Nanobody variants against bacterial dihydrofolate reductase

The target is a bacterial dihydrofolate reductase, the enzyme that reduces dihydrofolate to tetrahydrofolate. The site spans helices and loops and mixes basic side chains with hydrophobic ones. All structures and binding effects here are model predictions, so experiments might show something different.

Target sequence: MKAFKAIAAMSENRVIGAGGKIPWHLPEDFKWFRQVTTGHWLVMGRKTFESIGRPLPGRETAILSRTGFAAPGVHTVPSIEALDTLVGGDSRDVFVAGGAEIYSLLLTRCSDLFLTRVKRLVPGDTYFPPFETNFSLIGTPIETEEFVVEHYQPRPRWIA

Starting nanobody: QVQLQESGGGLVQAGGSLRLSCTTSGRISSNSIMSWFRQAPGEEREFVGAIYWSDGNTYYADSVKGRFTISRDNAKNTFYLQMNSLKTEDTAVYYCAAAPGEYWGEEPEDFQYWGQGTQVTVSS

Backbone model:
């Protein structure tokens, strides 16, 4: 079973979206996102894809949606099982790119979380799910005045 | 399908001003980003600035900030680049570009639709 990787950006108050759009403009964070994900899979929900508006170049896009959805240049899968079948024989990484429902569903499948912390409080209506009890910070690949990128991996589980 | 056409390029002396227009045809969604890029001979295309169609917010490269202004006319499906205090290093072919959606980068590969370009020449 292939481990996934999550990539996200959130404000100090955990906002990832407002009114169906990203409520900040941080081109260096978009450059980071592109650098990390190019050559790999992106997995997202339909609403996130509709917000992006097109498949991103240099990536294979999978939409996880139980309802019929079709768009040029994307794969649609109705379940996690179908997603596993689609990507299971592929050597490329699989990046989970949102939204909130997709993160909630798939974070337990992730071996890595790359989380940009935007150094602002912003109004919003969509939030990154709780993760801190299950993940440990292992590095900070980027820090700027406006944001920091944090790298997390799952905490070891101990069974007595 | 979106098609873009630039106009307004030409020859201008340093310190002068020039206004470029980009007229769009086909559907332009309210969640598009529109951008200006430029390319000097032997150089790669360079980001100049952008406007989010939905809210009109604008963003600029440091090299042009304070001198260039992007604006739009929603009724005409047109956006503009007002270039003031022009310098010889502003000489380039200027392109307008568009991408659907709220995703933004400042690289040429982030944009799906491109105009043919208009030459701006700033003489000393």
């Amino acid at each position: 079973m292939k481990a996934f990787k999550a990539i996200a950006a959130m404000s100090e108050n955990r906002v990832i979206g407002a009114g169906g759009k990203i409520p900040w403009h941080l081109p260096e964070d978009f450059k980071w996102f592109r650098q990390v994900t190019t050559g790999h899979w992106l997995v997202m929900g339909r609403k996130t894809f509709e917000s992006i508006g097109r498949p991103l170049p240099g990536r294979e896009t999978a939409i996880l949606s139980r309802t019929g959805f079709a768009a040029p240049g994307v794969h649609t899968v109705p379940s996690i099982e179908a997603l596993d079948t689609l990507v299971g024989g592929d050597s490329r990484d699989v990046f989970v790119a949102g939204g909130a429902e997709i993160y909630s569903l798939l974070l337990t499948r992730c071996s890595d979380l790359f989380l940009t912390r935007v150094k602002r409080l912003v109004p919003g209506d969509t939030y990154f799910p709780p993760f801190e009890t299950n993940f440990s910070l292992i590095g900070t690949p980027i820090e700027t005045e406006e944001f920091v990128v944090e790298h997390y991996q799952p905490r070891p589980r101990w069974i007595a | 399908q979106v098609q873009l056409q630039e106009s307004g390029g030409g020859l201008v002396q340093a310190g002068g001003s020039l206004r470029l227009s980009c007229t769009t045809s086909g559907r332009i969604s309210s969640n598009s980003i529109m951008s200006w890029f430029r390319q000097a001979p032997g150089e790669e295309r360079e980001f100049v600035g952008a406007i989010y169609w939905s809210d009109g917010n604008t963003y600029y490269a440091d090299s042009v900030k304070g001198r260039f202004t992007i604006s739009r006319d929603n009724a005409k499906n047109t956006f503009y680049l007002q270039m003031n205090s022009l310098k010889t290093e502003d000489t380039a072919v200027y392109y307008c570009a568009a991408a659907p959606g709220e995703y933004w980068g400042e690289e040429p590969e982030d944009f799906q639709y491109w105009g043919q370009g208009t030459q701006v020449t700033v003489s000393s």

Numbering is sequential along each chain and follows no antibody scheme. At the start, the binder's CDR2 meets target Lys21 and His25, while CDR3 reaches target Lys21, Pro27, Phe30, Arg34, Ser51, Ile52 and Arg54. Each round edits the best design so far, and edits carry forward only if the variant ranks higher.

In round 1, Asp110Ser is predicted to bind worse. Asp110 in CDR3 forms a salt bridge with target Arg34 and a backbone hydrogen bond to target Arg54. The variant cannot be placed reliably, plausibly because a neutral serine cannot supply the charge pairing.

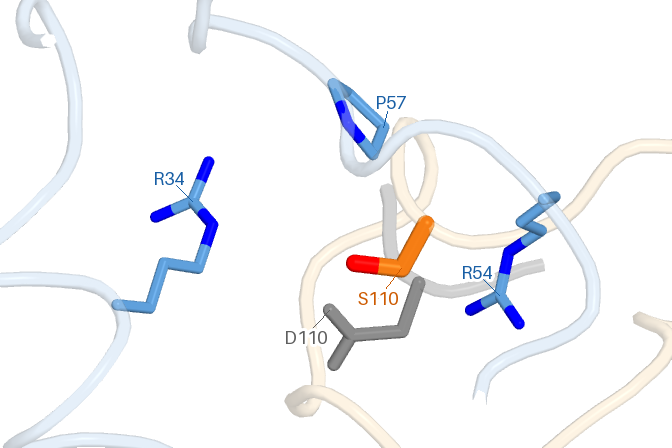
Asp110Ser near target Arg34, Arg54 and Pro57, with the old side chain gray, the new one orange and target residues blue. Only one of the repeated predictions is pictured each time, with dashes for its possible hydrogen bonds; a bond that most other predictions lack is treated as absent in the text.

Round 2 tries Ser54Trp + Glu109Tyr + Asp110Trp, which ranks lower. Binder Ser54 hydrogen-bonds to target Lys21, and both acids pair with target Arg34. Bulky aromatics remove those charges and may crowd the interface, though the model offers no dependable structure to check this against.

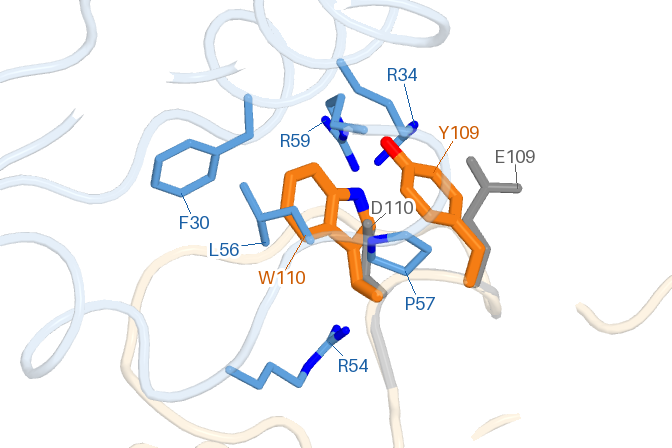
Glu109Tyr and Asp110Trp laid onto the earlier design's pose, near target Phe30, Arg34 and Arg54.

Gly101Lys + Trp104Val + Glu106Tyr underperforms in silico in round 3. Beforehand, Gly101 grazes target Ser51 to Gly53, Trp104 rests on target Phe30, and Glu106 lies against target Pro27. The new contacts are uncertain, but adding a lysine and removing an acid may suit this basic site poorly.

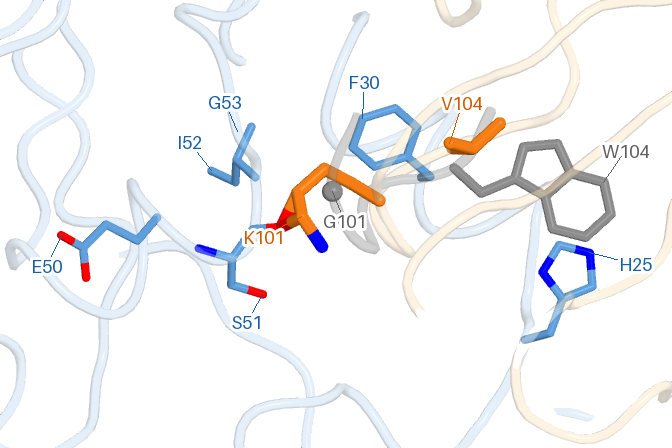
Trp104Val and Gly101Lys near target His25, Phe30 and Glu50 to Gly53.

Round 4's edit, Ser29Arg, is computed to be favorable. Ser29 in CDR1 has no lasting contact, whereas arginine hydrogen-bonds to the backbone of target Glu50. Its longer reach probably explains the gain, which comes even though binder Trp104 stops packing against target Phe30. The edit is carried forward.

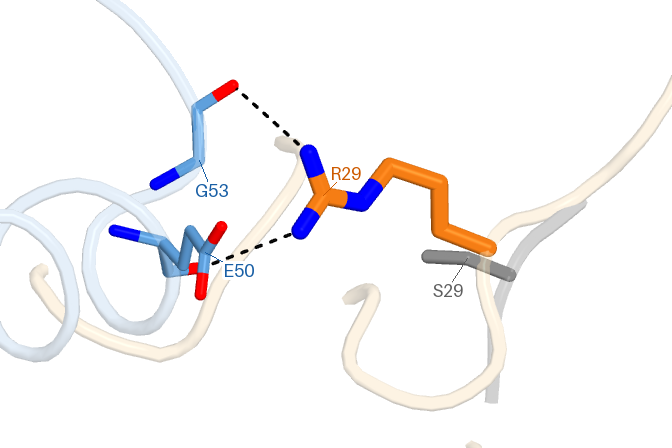
Ser29Arg beside target Glu50 and Gly53.

In round 5, Gly101Gln + Glu102Gln + Asp110Glu ranks far lower. Glu102 lies against target Lys21 and bonds to the backbone of target Ile22 and Ser51. The variant has no reliable placement. Glutamine may not fit where Gly101 skirts the target, or the longer acid at 110 may misalign with target Arg34.

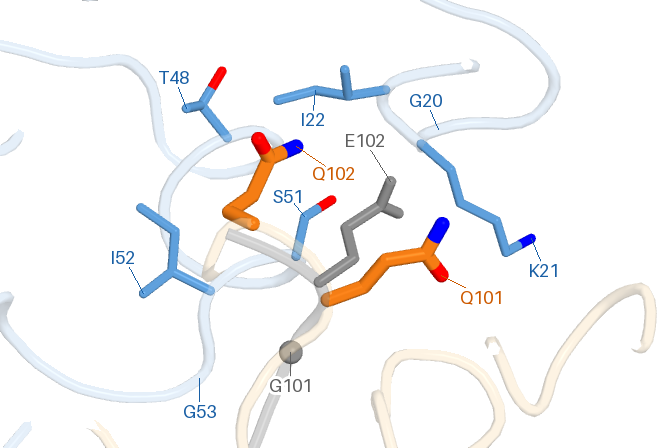
Glu102Gln and Gly101Gln near target Lys21, Ile22, Ser51 and Ile52.

Round 6 tests Ser54Trp alone, and the variant is predicted to bind far worse. The small CDR2 serine hydrogen-bonds to target Lys21, and with tryptophan the model finds no convincing arrangement. The lost hydroxyl, the added bulk or both could be responsible.

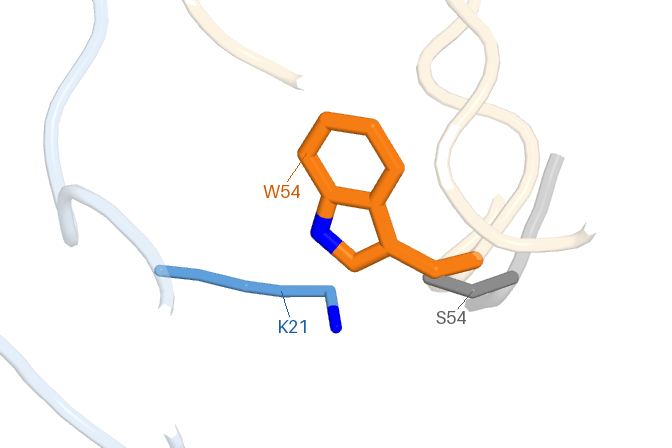
Ser54Trp beside target Lys21.

Tyr59Asn + Glu102Trp + Glu107Asp, in round 7, is computed to be strongly unfavorable. Tyr59 rests on target His25 and Glu107 on target Arg34, and shorter replacements may not reach. Tryptophan may also be too large for Glu102's place between target Lys21 and Ser51, but the variant's geometry is unresolved.

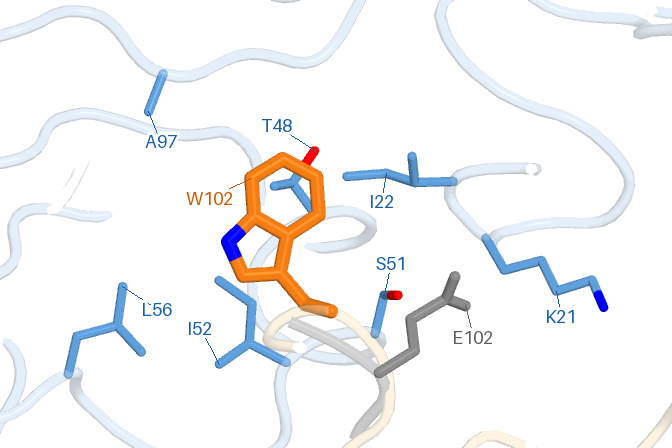
Glu102Trp among target Lys21, Ile22, Ser51 and Ile52.

Round 8 combines Arg29Ser + Tyr52Glu + Glu102Gln and outperforms the best design so far in silico. Where binder Tyr52 only packs against target Lys21, Glu52 forms a salt bridge. That may outweigh the lost bonds from Arg29 to target Glu50 and from Glu102 to target Ile22, although no edit is isolated. Gln102 still contacts target Lys21 and Ser51. All three edits carry forward.

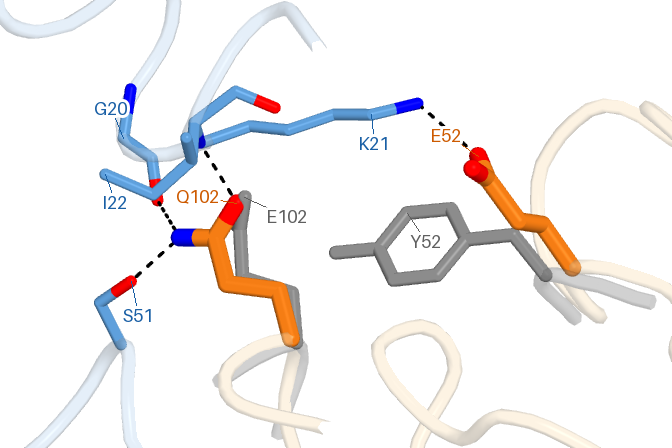
Glu102Gln and Tyr52Glu near target Gly20, Lys21, Ile22 and Ser51.

With Tyr59Met + Pro100Leu + Gly105Gln, round 9 is much less likely to bind, by the model. The original residues pack against target His25, pack against target Arg54 and brush target Phe30, respectively. No trustworthy pose emerges. One possibility is that CDR3 needs glycine's small size or flexibility at 105.

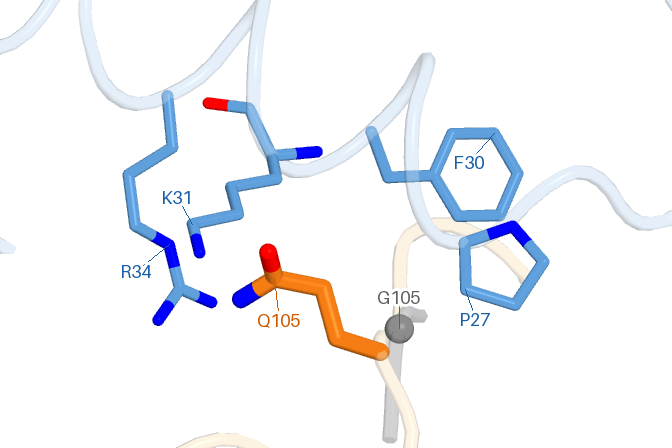
Gly105Gln near target Pro27, Phe30, Lys31 and Arg34.

In round 10, Gly101Val + Tyr103Ile + Glu107Gln ranks far lower. Val101 remains a marginal contact, and Ile103 meets target Ile22, Phe30 and Ile52 as the tyrosine does. The clearest change is that neutral Gln107 gives up a salt bridge with target Lys31. Isoleucine may also fill the hydrophobic patch less completely.

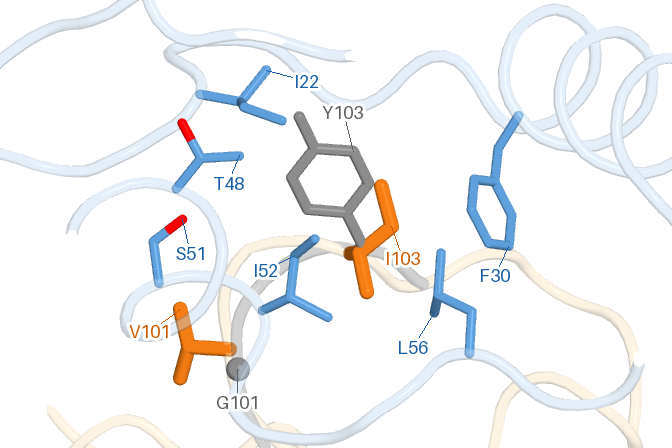
Tyr103Ile and Gly101Val near target Ile22, Phe30, Ser51 and Ile52.

Asn57Tyr + Tyr59Val + Gly105Arg underperforms heavily in silico in round 11. Asn57 and Gly105 only skim target Lys21 and Phe30, respectively, while Tyr59 leans on target His25. The variant cannot be positioned with confidence. Bulk at 57 or 105, added positive charge and the missing ring at 59 are all possible causes.

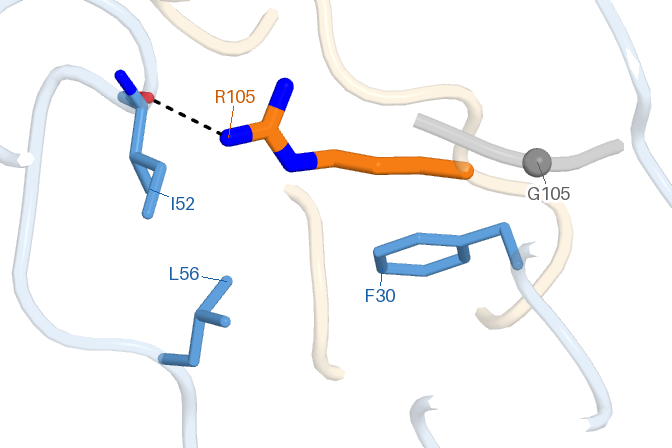
Gly105Arg near target Phe30, Ile52 and Leu56.

Round 12, Pro100Asn + Glu107Trp + Phe111Trp, is predicted to bind far worse. Trp107 packs against target Lys31 and Arg34 but forfeits the Lys31 salt bridge, and binder Glu106 loses its hydrogen bond to target His25. New backbone hydrogen bonds from Asn100 and Tyr103 to target Arg54 apparently do not compensate. Binder position 111 stays peripheral.

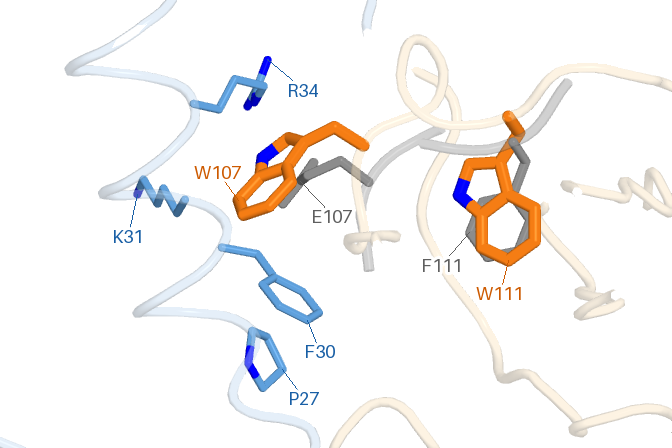
Glu107Trp and Phe111Trp with target Pro27, Phe30, Lys31 and Arg34.

Pro100Leu alone ranks about the same in round 13 and is not kept. Proline's packing against target Arg54 gives way to glancing contact, while binder Ser54 regains its hydrogen bond to target Lys21. This tolerance suggests that round 9's drop involves the edits at 59 or 105.

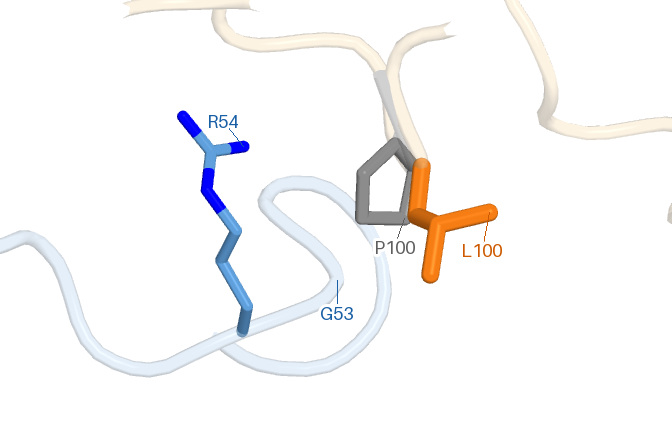
Pro100Leu beside target Gly53 and Arg54.

In round 14, Glu52Tyr + Tyr59Leu + Gln112Asp leaves predicted binding about unchanged. Binder position 52 loses its salt bridge with target Lys21, but Asp112 forms one with target Arg54, and binder Ser54 bonds to the lysine. These changes may cancel out. Leu59 maintains the packing against target His25. The round 8 design stays in place.

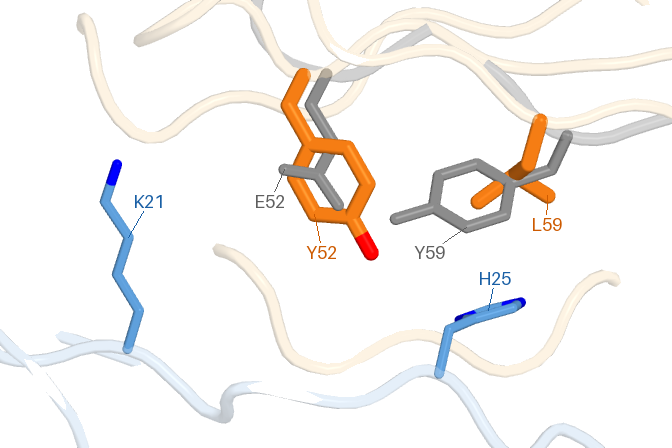
Tyr59Leu and Glu52Tyr beside target Lys21 and His25.

Ser29Arg + Ser32Ala + Gln102Glu makes round 15 more likely to bind, by the model. Arg29 again reaches the backbone of target Glu50, echoing round 4. Glu102 adds packing against target Ile22 and Ser51 and a backbone hydrogen bond to target Arg54, and binder Ser54 bonds to target Lys21. CDR1 position 32 has no stable contact either way, so its role is unexplained. All three edits are kept.

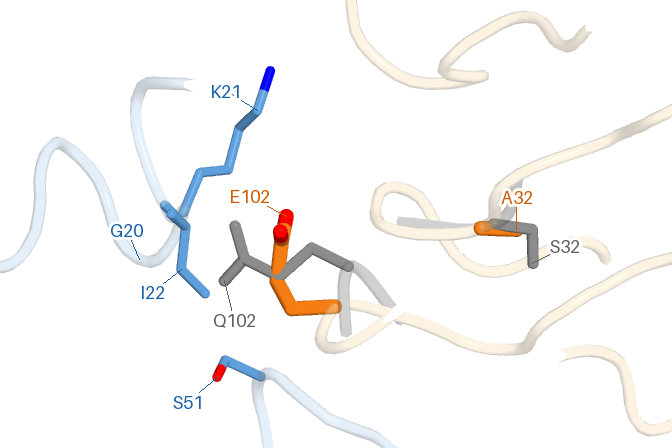
Gln102Glu and Ser32Ala with target Gly20, Lys21, Ile22 and Ser51.

Round 16 brings Glu52Leu + Glu102Asn + Tyr103Leu, computed to be strongly unfavorable. Leu52 cannot pair with target Lys21. Leu103 keeps target Phe30 and Ile52 but loses the tyrosine's contacts with target Ile22, Phe33, Arg54 and Leu56. These losses seem to outweigh Asn102's new hydrogen bonds to target Gly20 and Ser51.

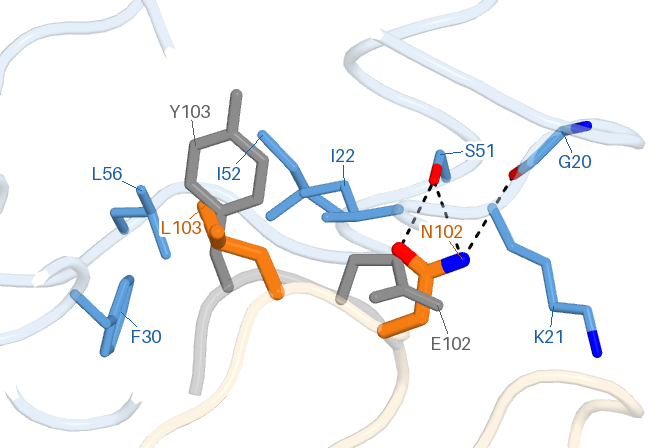
Tyr103Leu and Glu102Asn near target Gly20, Ile22, Phe30, Ser51 and Ile52.

In round 17, Glu106Gly + Pro108Glu + Gln112Glu ranks far lower. Glycine drops Glu106's contacts with target His25 and Pro27, and Glu112 loosens the packing against target Arg54. Position 108 stays clear of the target, though losing proline may slacken CDR3. New hydrogen bonds from binder Asn31 and Glu102 appear insufficient to offset this.

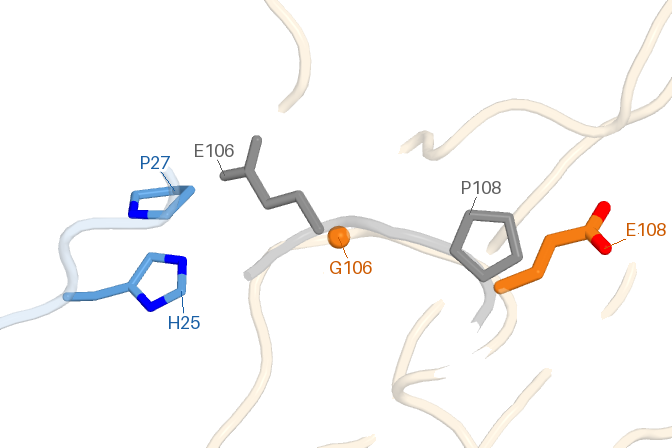
Glu106Gly and Pro108Glu with target His25 and Pro27.

The best design overall comes from round 15 and differs from the start by Ser29Arg + Ser32Ala + Tyr52Glu. It ranks far higher than the start, and its predicted interface is moderately confident.

Final nanobody: QVQLQESGGGLVQAGGSLRLSCTTSGRIRSNAIMSWFRQAPGEEREFVGAIEWSDGNTYYADSVKGRFTISRDNAKNTFYLQMNSLKTEDTAVYYCAAAPGEYWGEEPEDFQYWGQGTQVTVSS

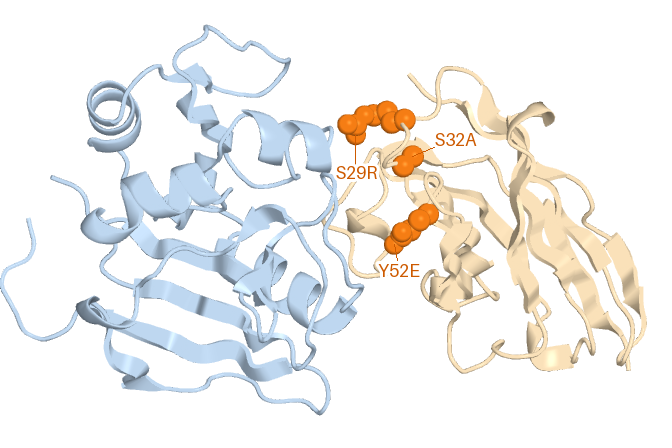
The whole final complex, with the target pale blue, the binder pale orange and side chains that differ from the start as orange spheres.

The predictions favor a binder that meets this target's basic residues with acids. Target Lys21 takes binder Glu52 and Asp55, alongside a small hydrogen-bonding Ser54, and target Arg34 takes binder Glu109 and Asp110. In CDR3, aromatic Tyr103 covers the target's hydrophobic Ile22, Phe30, Phe33, Ile52 and Leu56, while Glu102 lies along target Lys21, Ile22 and Ser51, and Glu106 holds target His25 and Pro27. In CDR1, a long hydrogen-bond donor, Arg29, reaches the backbone of target Glu50. Leucine appears tolerated at binder position 100, and perhaps at 59.

Single edits argue against tryptophan at binder position 54 and against trading Asp110 for serine. Less directly, combined edits suggest that the predictions also disfavor enlarging binder Gly101 or Gly105, replacing Tyr103 with an aliphatic residue, and removing the acids at 106 and 107.